Q: What are the two sequences?

A: The target is an adenylyl/guanylyl and SMODS C-terminal sensor domain-containing protein, or possibly one domain of it: MAINWGPHFIVPSEVAKTFSGIVVLRENFDETLLRKELETLSLSGAILKVTNPWYYRRKNTDTWIKVGESEDREENFPVRWDTSTLENGLYEVLGRMHVLVKKGKEEKIIARQSIVEVTVKNAK

The starting binder is an antibody Fv: VH: QVQLQQSGTELVMPGASVKMSCKASGYTFTSYRIHWVKQRPGQGLEWIGSISASSGKTSHNEKFKGKATLTVDESSSTAYMQLSSLTSEDSAVYFCSRFPIIPGGEGYWGQGTSVTVSS VL: DIVLTQSPAILSVSPGERVSFSCRASQNVNVVLHWYQQRTNESPRLIIKYATLSVSGIPSRFSGSGSGTDFTLSINSVESEDIADYYCQQLQSSPYTFGGGTKLELK

Numbering is sequential along each chain. Binder residues are marked VH or VL, and all others belong to the target. Every structure and change in binding here is computed, not measured.

Q: Where does the antibody sit?

A: CDR-H1 and CDR-H2 face an acidic loop, where VH R33 forms a salt bridge with E75 and VH S52, A53 and S54 hydrogen-bond to E74. In CDR-H3, VH I101, I102 and P103 cover helical V11 and E14 and loop residues including V15, R26 and N76. VL V31, Y50 and L53 surround V15, while VL N28, N30 and Q92 hydrogen-bond along the stretch from S20 to I22. This design is the first baseline.

Q: What happens with VH I102S in CDR-H3 and VL Q92L in CDR-L3?

A: The variant is far less likely to bind, by the model. VH I102 nestled among V11, R26, N28 and N76, and VL Q92 hydrogen-bonded to the I22 backbone. Serine offers less nonpolar surface and leucine has no polar side chain, so either could be responsible. No reliable pose emerges to show the new contacts.

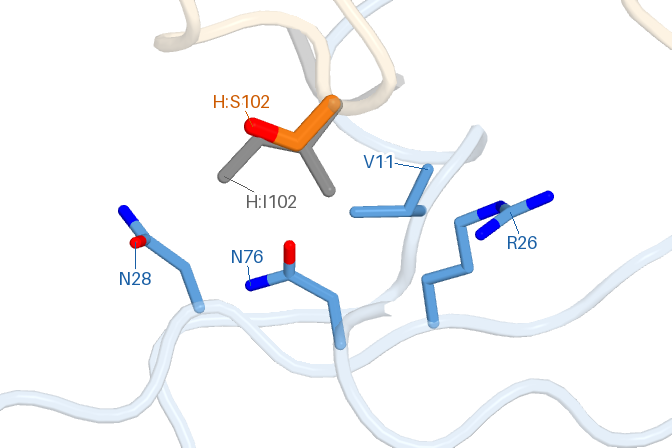
VH I102S laid onto the baseline pose near V11, R26, N28 and N76, with the old side chain gray, the new one orange and target residues blue. Only one of the repeated predictions is pictured each time, with dashes for its possible hydrogen bonds; the text follows the consensus of the predictions, so the two can differ.

Q: What about VH S31T in CDR-H1 with VH G104S in CDR-H3?

A: Predicted affinity is about the same. VH T31 only grazes E74, as serine did, and VH S104 loses glycine's faint touch on E14. VH I102 trades V11, R26 and N28 for I10, and the VL Q92 backbone gains a hydrogen bond to R80, so gains and losses may cancel.

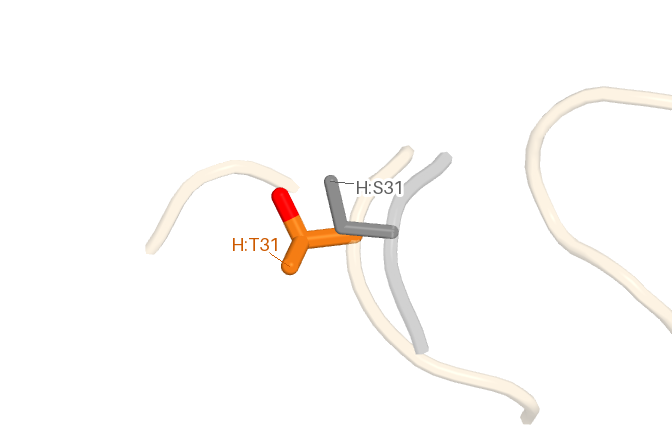
VH S31T, with no target residue close enough to draw.

Q: And VH S31A/G104Y at those same positions?

A: The model finds it about as likely to bind as the baseline. VH A31 stays at the fringe of E74. VH Y104 lies against E14 and hydrogen-bonds to it, so a large side chain fits here, though the new contact brings no evident gain.

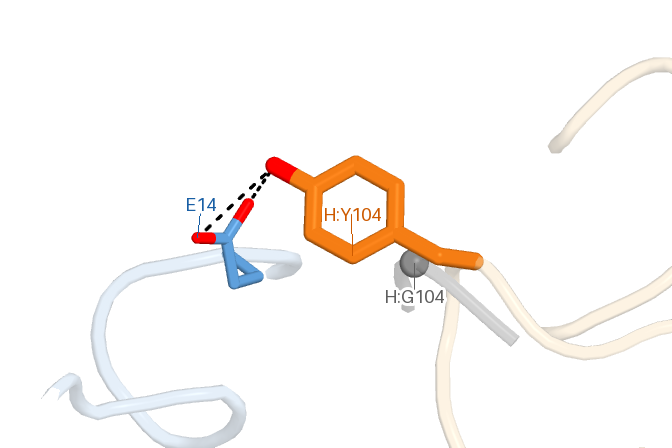
VH G104Y beside E14.

Q: How does VH I102W fare with VL N30I in CDR-L1?

A: It is expected to reduce affinity sharply, and its pose is uncertain. Tryptophan may be too bulky for the space VH I102 fills between V11 and R26. Isoleucine also lacks the amide with which VL N30 bonded to the S20 and I22 backbone. The two effects cannot be separated.

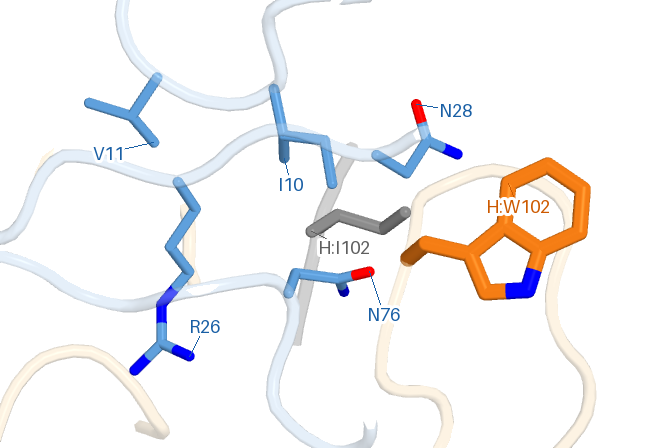
VH I102W among I10, V11, R26, N28 and N76.

Q: What does VH S52G in CDR-H2 do alongside VH G104R?

A: This pair is expected to enhance affinity and becomes the baseline. VH R104 reaches E14, which glycine hardly met, and forms a salt bridge. VH G52 gives up serine's hydrogen bond to E74, but VH S55 now bonds to that glutamate through both backbone and side chain. Charge pairing, a better-seated CDR-H2 or both could explain the gain.

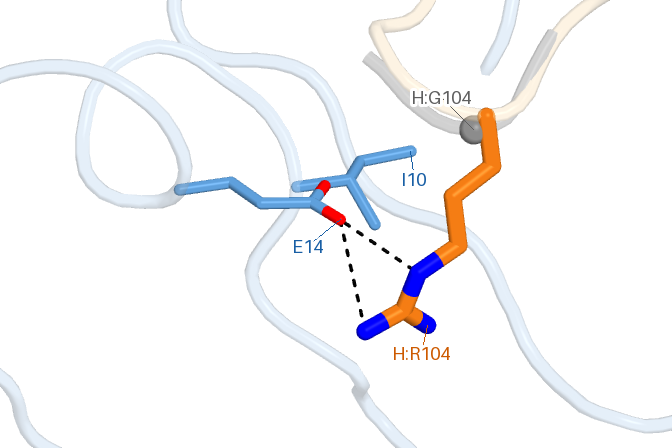
VH G104R near I10 and E14.

Q: What of VL L53E in CDR-L2 with VL L91F in CDR-L3?

A: The variant is less likely to bind, by the model. VL E53 still rests against V15, and VL F91 brushes E75 as well as the R26 that leucine skimmed. The contacts explain little, though a carboxylate may be unwelcome beside nonpolar V15 and near acidic E14.

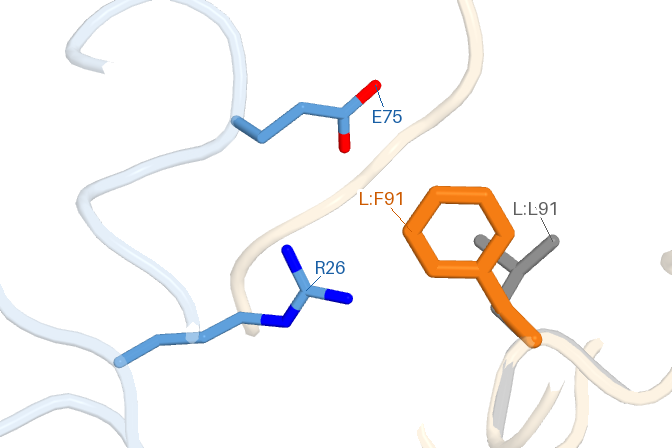
VL L91F near R26 and E75.

Q: How does VH G52R/P103I turn out?

A: A large drop in affinity is expected, and the model cannot place the antibody with confidence. VH P103 sat against I10, V11, E14 and V15, and its ring may hold CDR-H3 in shape as isoleucine cannot. Arginine suits E74 in charge, but may not fit where VH G52 was.

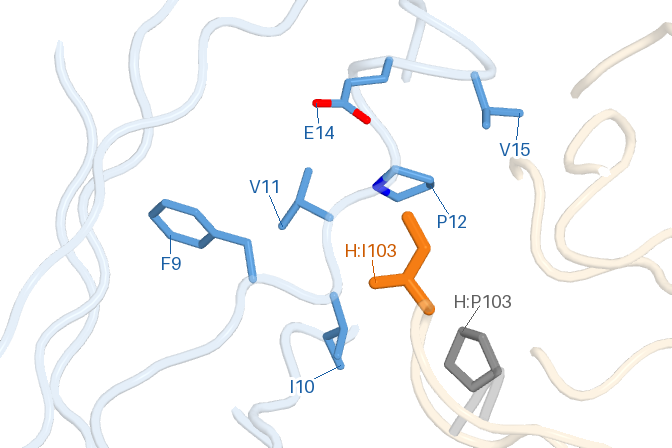
VH P103I near I10, V11, E14 and V15.

Q: And VH P103R with VH Y32F in CDR-H1?

A: Binding is far less likely, by the model, with no dependable pose. VH Y32 only skimmed E74 and loses just a hydroxyl. That makes the proline replacement the stronger suspect, since it brings a long, charged side chain to the largely nonpolar patch of I10, V11 and V15.

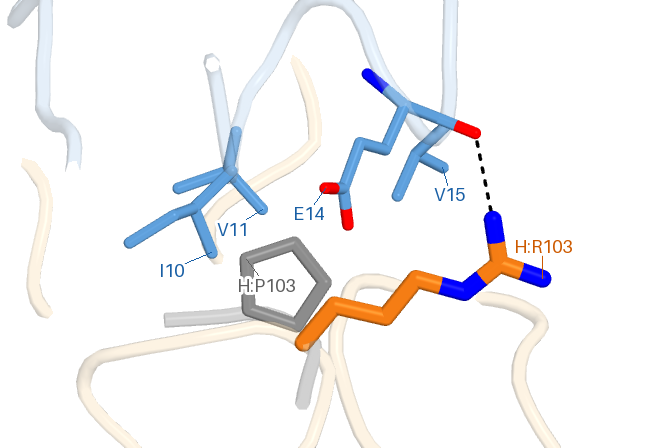
VH P103R near I10, V11, E14 and V15.

Q: What comes of VH G52N/S54T, both in CDR-H2?

A: They are expected to reduce affinity greatly. VH N52 presses against E74 and hydrogen-bonds to it, while VH T54 adds a side-chain bond to the existing backbone one. However, VH S55 loses its bonds to E74. The larger residues may disturb how the loop cradles the glutamate, and new hydrogen bonds need not compensate.

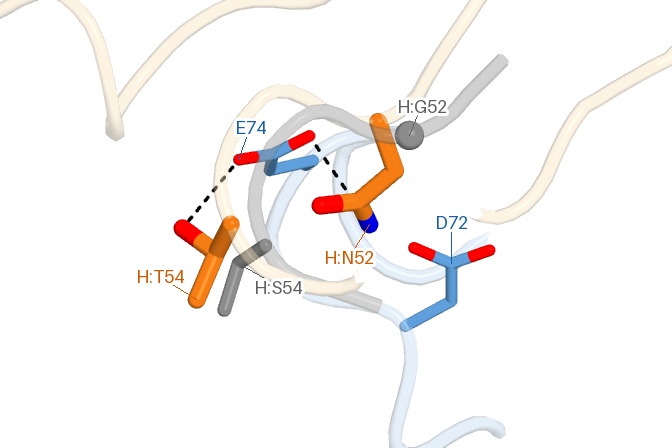
VH G52N/S54T near D72 and E74.

Q: What about VH G52H/I102Y?

A: This variant is much less likely to bind, by the model, and has no trustworthy pose. Rings replace both the glycine beside E74 and the isoleucine lying against I10, V11, R26 and N76. Crowding at either site is plausible.

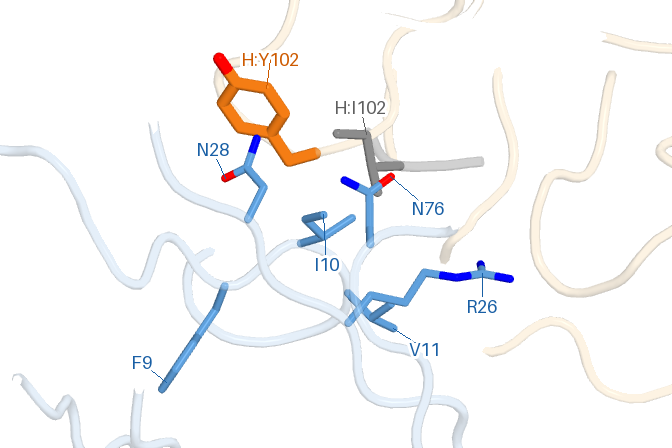
VH I102Y among I10, V11, R26, N28 and N76.

Q: How does VH I101F/G105Q, within CDR-H3, compare?

A: It is more likely to bind, by the model, and is carried forward as the baseline. VH I101 lay against E75 and N76, whereas VH F101 lies against R26, whose flat, charged group can suit an aromatic ring. VH Q105 hydrogen-bonds to N76, where glycine made no lasting contact. Either or both may contribute.

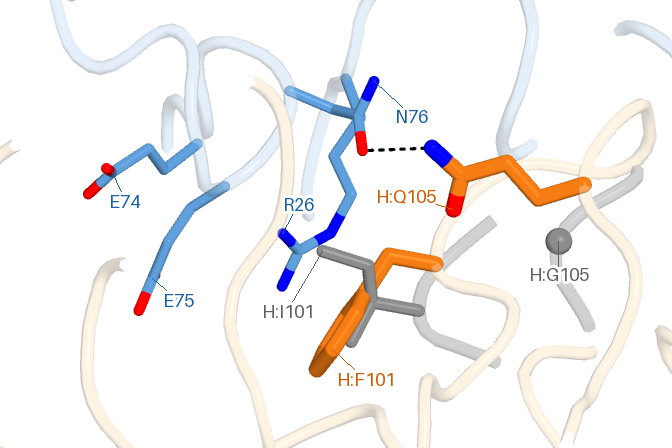
VH I101F/G105Q near R26, E74, E75 and N76.

Q: What about VH S31L with VL V32Y in CDR-L1?

A: Expected affinity hardly moves. VH L31 remains at the edge of E31, R73 and E74. Unlike the valine, VL Y32 reaches the target, meeting V11 and V24 and hydrogen-bonding to the V24 backbone. The VL Q92 backbone also bonds to R80. The contacts do not explain why these additions bring no gain.

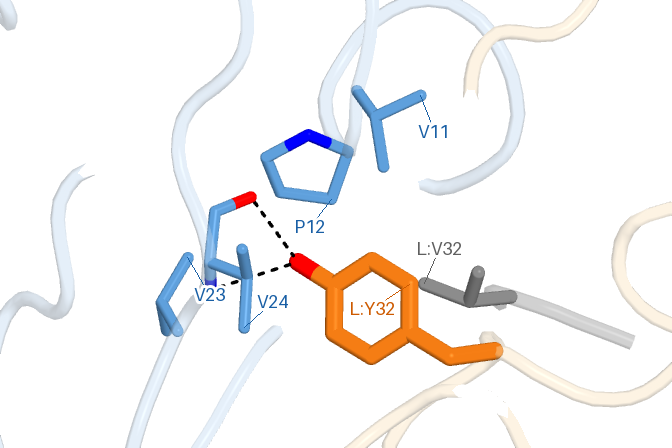
VL V32Y near V11, P12, V23 and V24.

Q: And VL Y50F/L53Y, both in CDR-L2?

A: The likelihood of binding is essentially unchanged, by the model. VL F50 keeps tyrosine's contacts with V11 and V15, suggesting the hydroxyl is dispensable. VL Y53 covers V15 as leucine did and adds a hydrogen bond to the E14 backbone. The baseline stands.

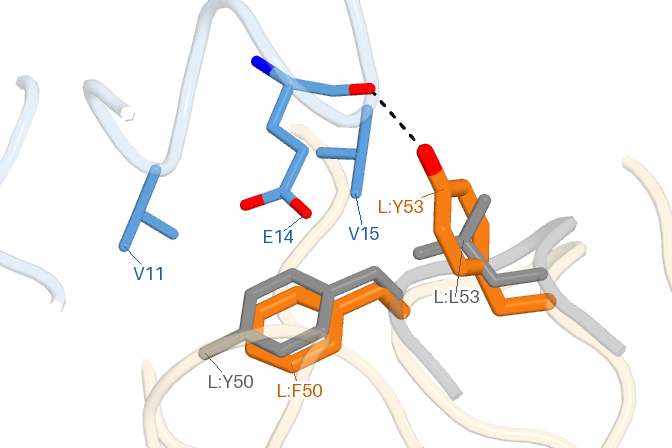
VL Y50F/L53Y near V11, E14 and V15.

Q: What follows from VH F101R with VL N30S?

A: Affinity is expected to fall steeply. VH R101 gains a salt bridge with E75, but puts a positive charge near R26, where the ring used to rest. VL S30 loses asparagine's hydrogen bonds to the S20 and I22 backbone and merely grazes P12. Repulsion, lost bonds or both probably outweigh the bridge.

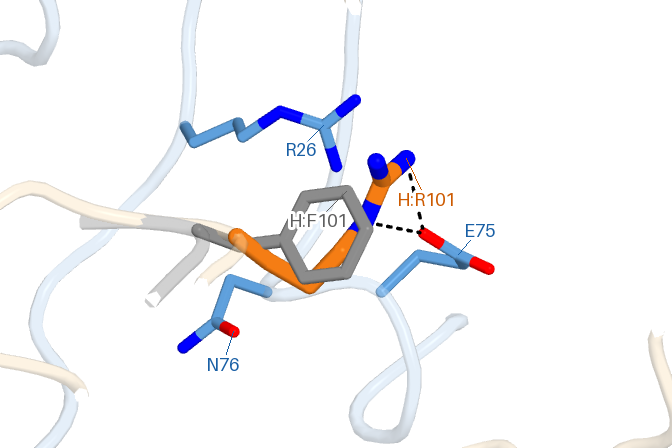
VH F101R near R26, E75 and N76.

Q: How does VH S54K/R104N do?

A: No real change in affinity is expected. VH K54 keeps the bond to E74, which uses the backbone and so needs no serine. In this baseline VH R104 only brushes E14 and N28, and VH N104 still brushes N28. The earlier salt bridge thus seems neither constant nor essential.

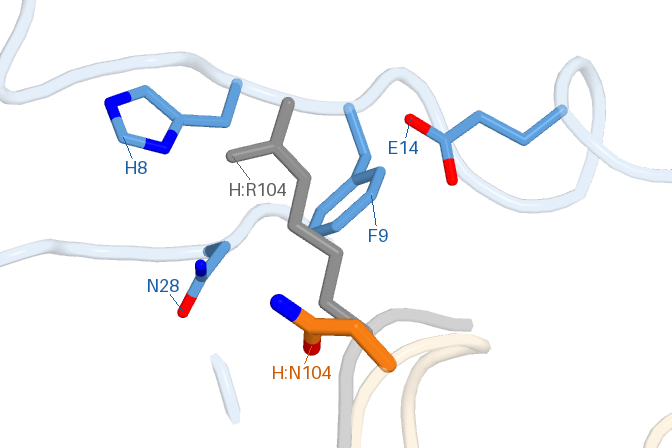
VH R104N near H8, F9, E14 and N28.

Q: What about VH S55D with VL L53Q?

A: The model rates binding about equally likely. VH D55 exchanges serine's hydrogen bonds to E74 for a nearby like charge, but VH S54 gains a side-chain bond to E74 that may compensate. VL Q53 stays against V15, so a neutral polar residue appears tolerable there.

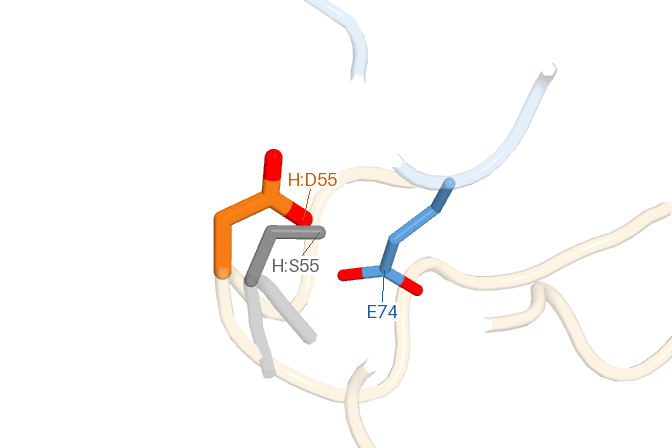
VH S55D beside E74.

Q: And VH H35R in CDR-H1 with VL Y50F?

A: The pair is expected to enhance affinity and becomes the baseline. VH H35 had no stable contact, whereas VH R35 forms a salt bridge with E75, and VH R33 adds bridges to D72 and E74. VL F50 keeps V15 but loses V11. Since VL Y50F also appeared in a neutral variant, the arginine is the likelier cause, though it is never tested alone.

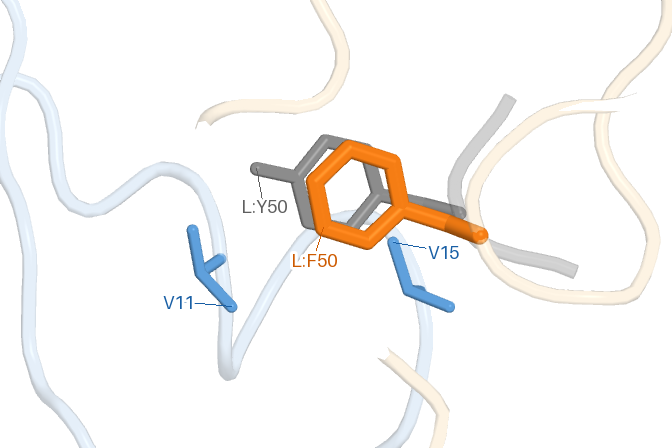
VL Y50F near V11 and V15.

Q: Which design is best overall?

A: That last variant, which carries VH H35R/S52G/I101F/G104R/G105Q and VL Y50F. By the model it is far more likely to bind than the start, and its interface is predicted with confidence.

Its sequence is: VH: QVQLQQSGTELVMPGASVKMSCKASGYTFTSYRIRWVKQRPGQGLEWIGSIGASSGKTSHNEKFKGKATLTVDESSSTAYMQLSSLTSEDSAVYFCSRFPFIPRQEGYWGQGTSVTVSS VL: DIVLTQSPAILSVSPGERVSFSCRASQNVNVVLHWYQQRTNESPRLIIKFATLSVSGIPSRFSGSGSGTDFTLSINSVESEDIADYYCQQLQSSPYTFGGGTKLELK

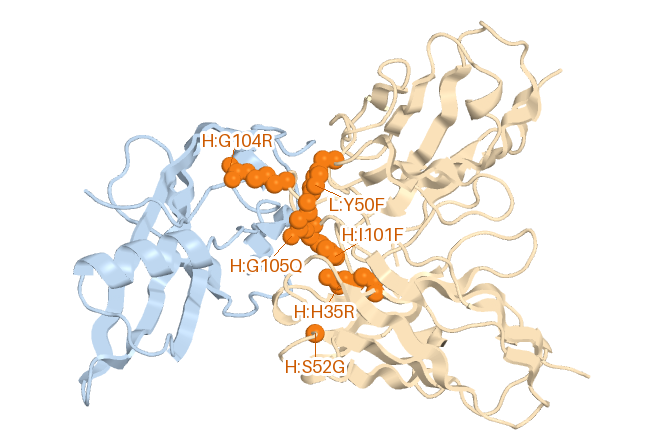
The final complex, with the target pale blue, the binder pale orange and side chains that differ from the start as orange spheres.

Q: What does this target want from a binder?

A: The predictions favor positive charge facing D72, E74 and E75, supplied by arginines at VH 33 and 35. They also favor glycine at VH 52, with VH 53 to 55 hydrogen-bonding to E74. In CDR-H3, the preferred set is an aromatic VH 101 against R26, isoleucine and proline at VH 102 and 103 over the patch around I10 and V11, and an amide at VH 105 for N76. Arginine at VH 104 can pair with E14, but seems optional.

The favored light chain keeps amides at VL 28, 30 and 92 for the backbone at S20 and I22, and uncharged side chains at VL 31, 50 and 53 around V15. VH 31 tolerates varied residues.

The predictions argue against enlarging VH 52, replacing VH I102, VH P103 or VL N30, and placing positive charge beside R26 or possibly an acid beside V15. Because every replacement comes paired with another, each of these preferences is an inference.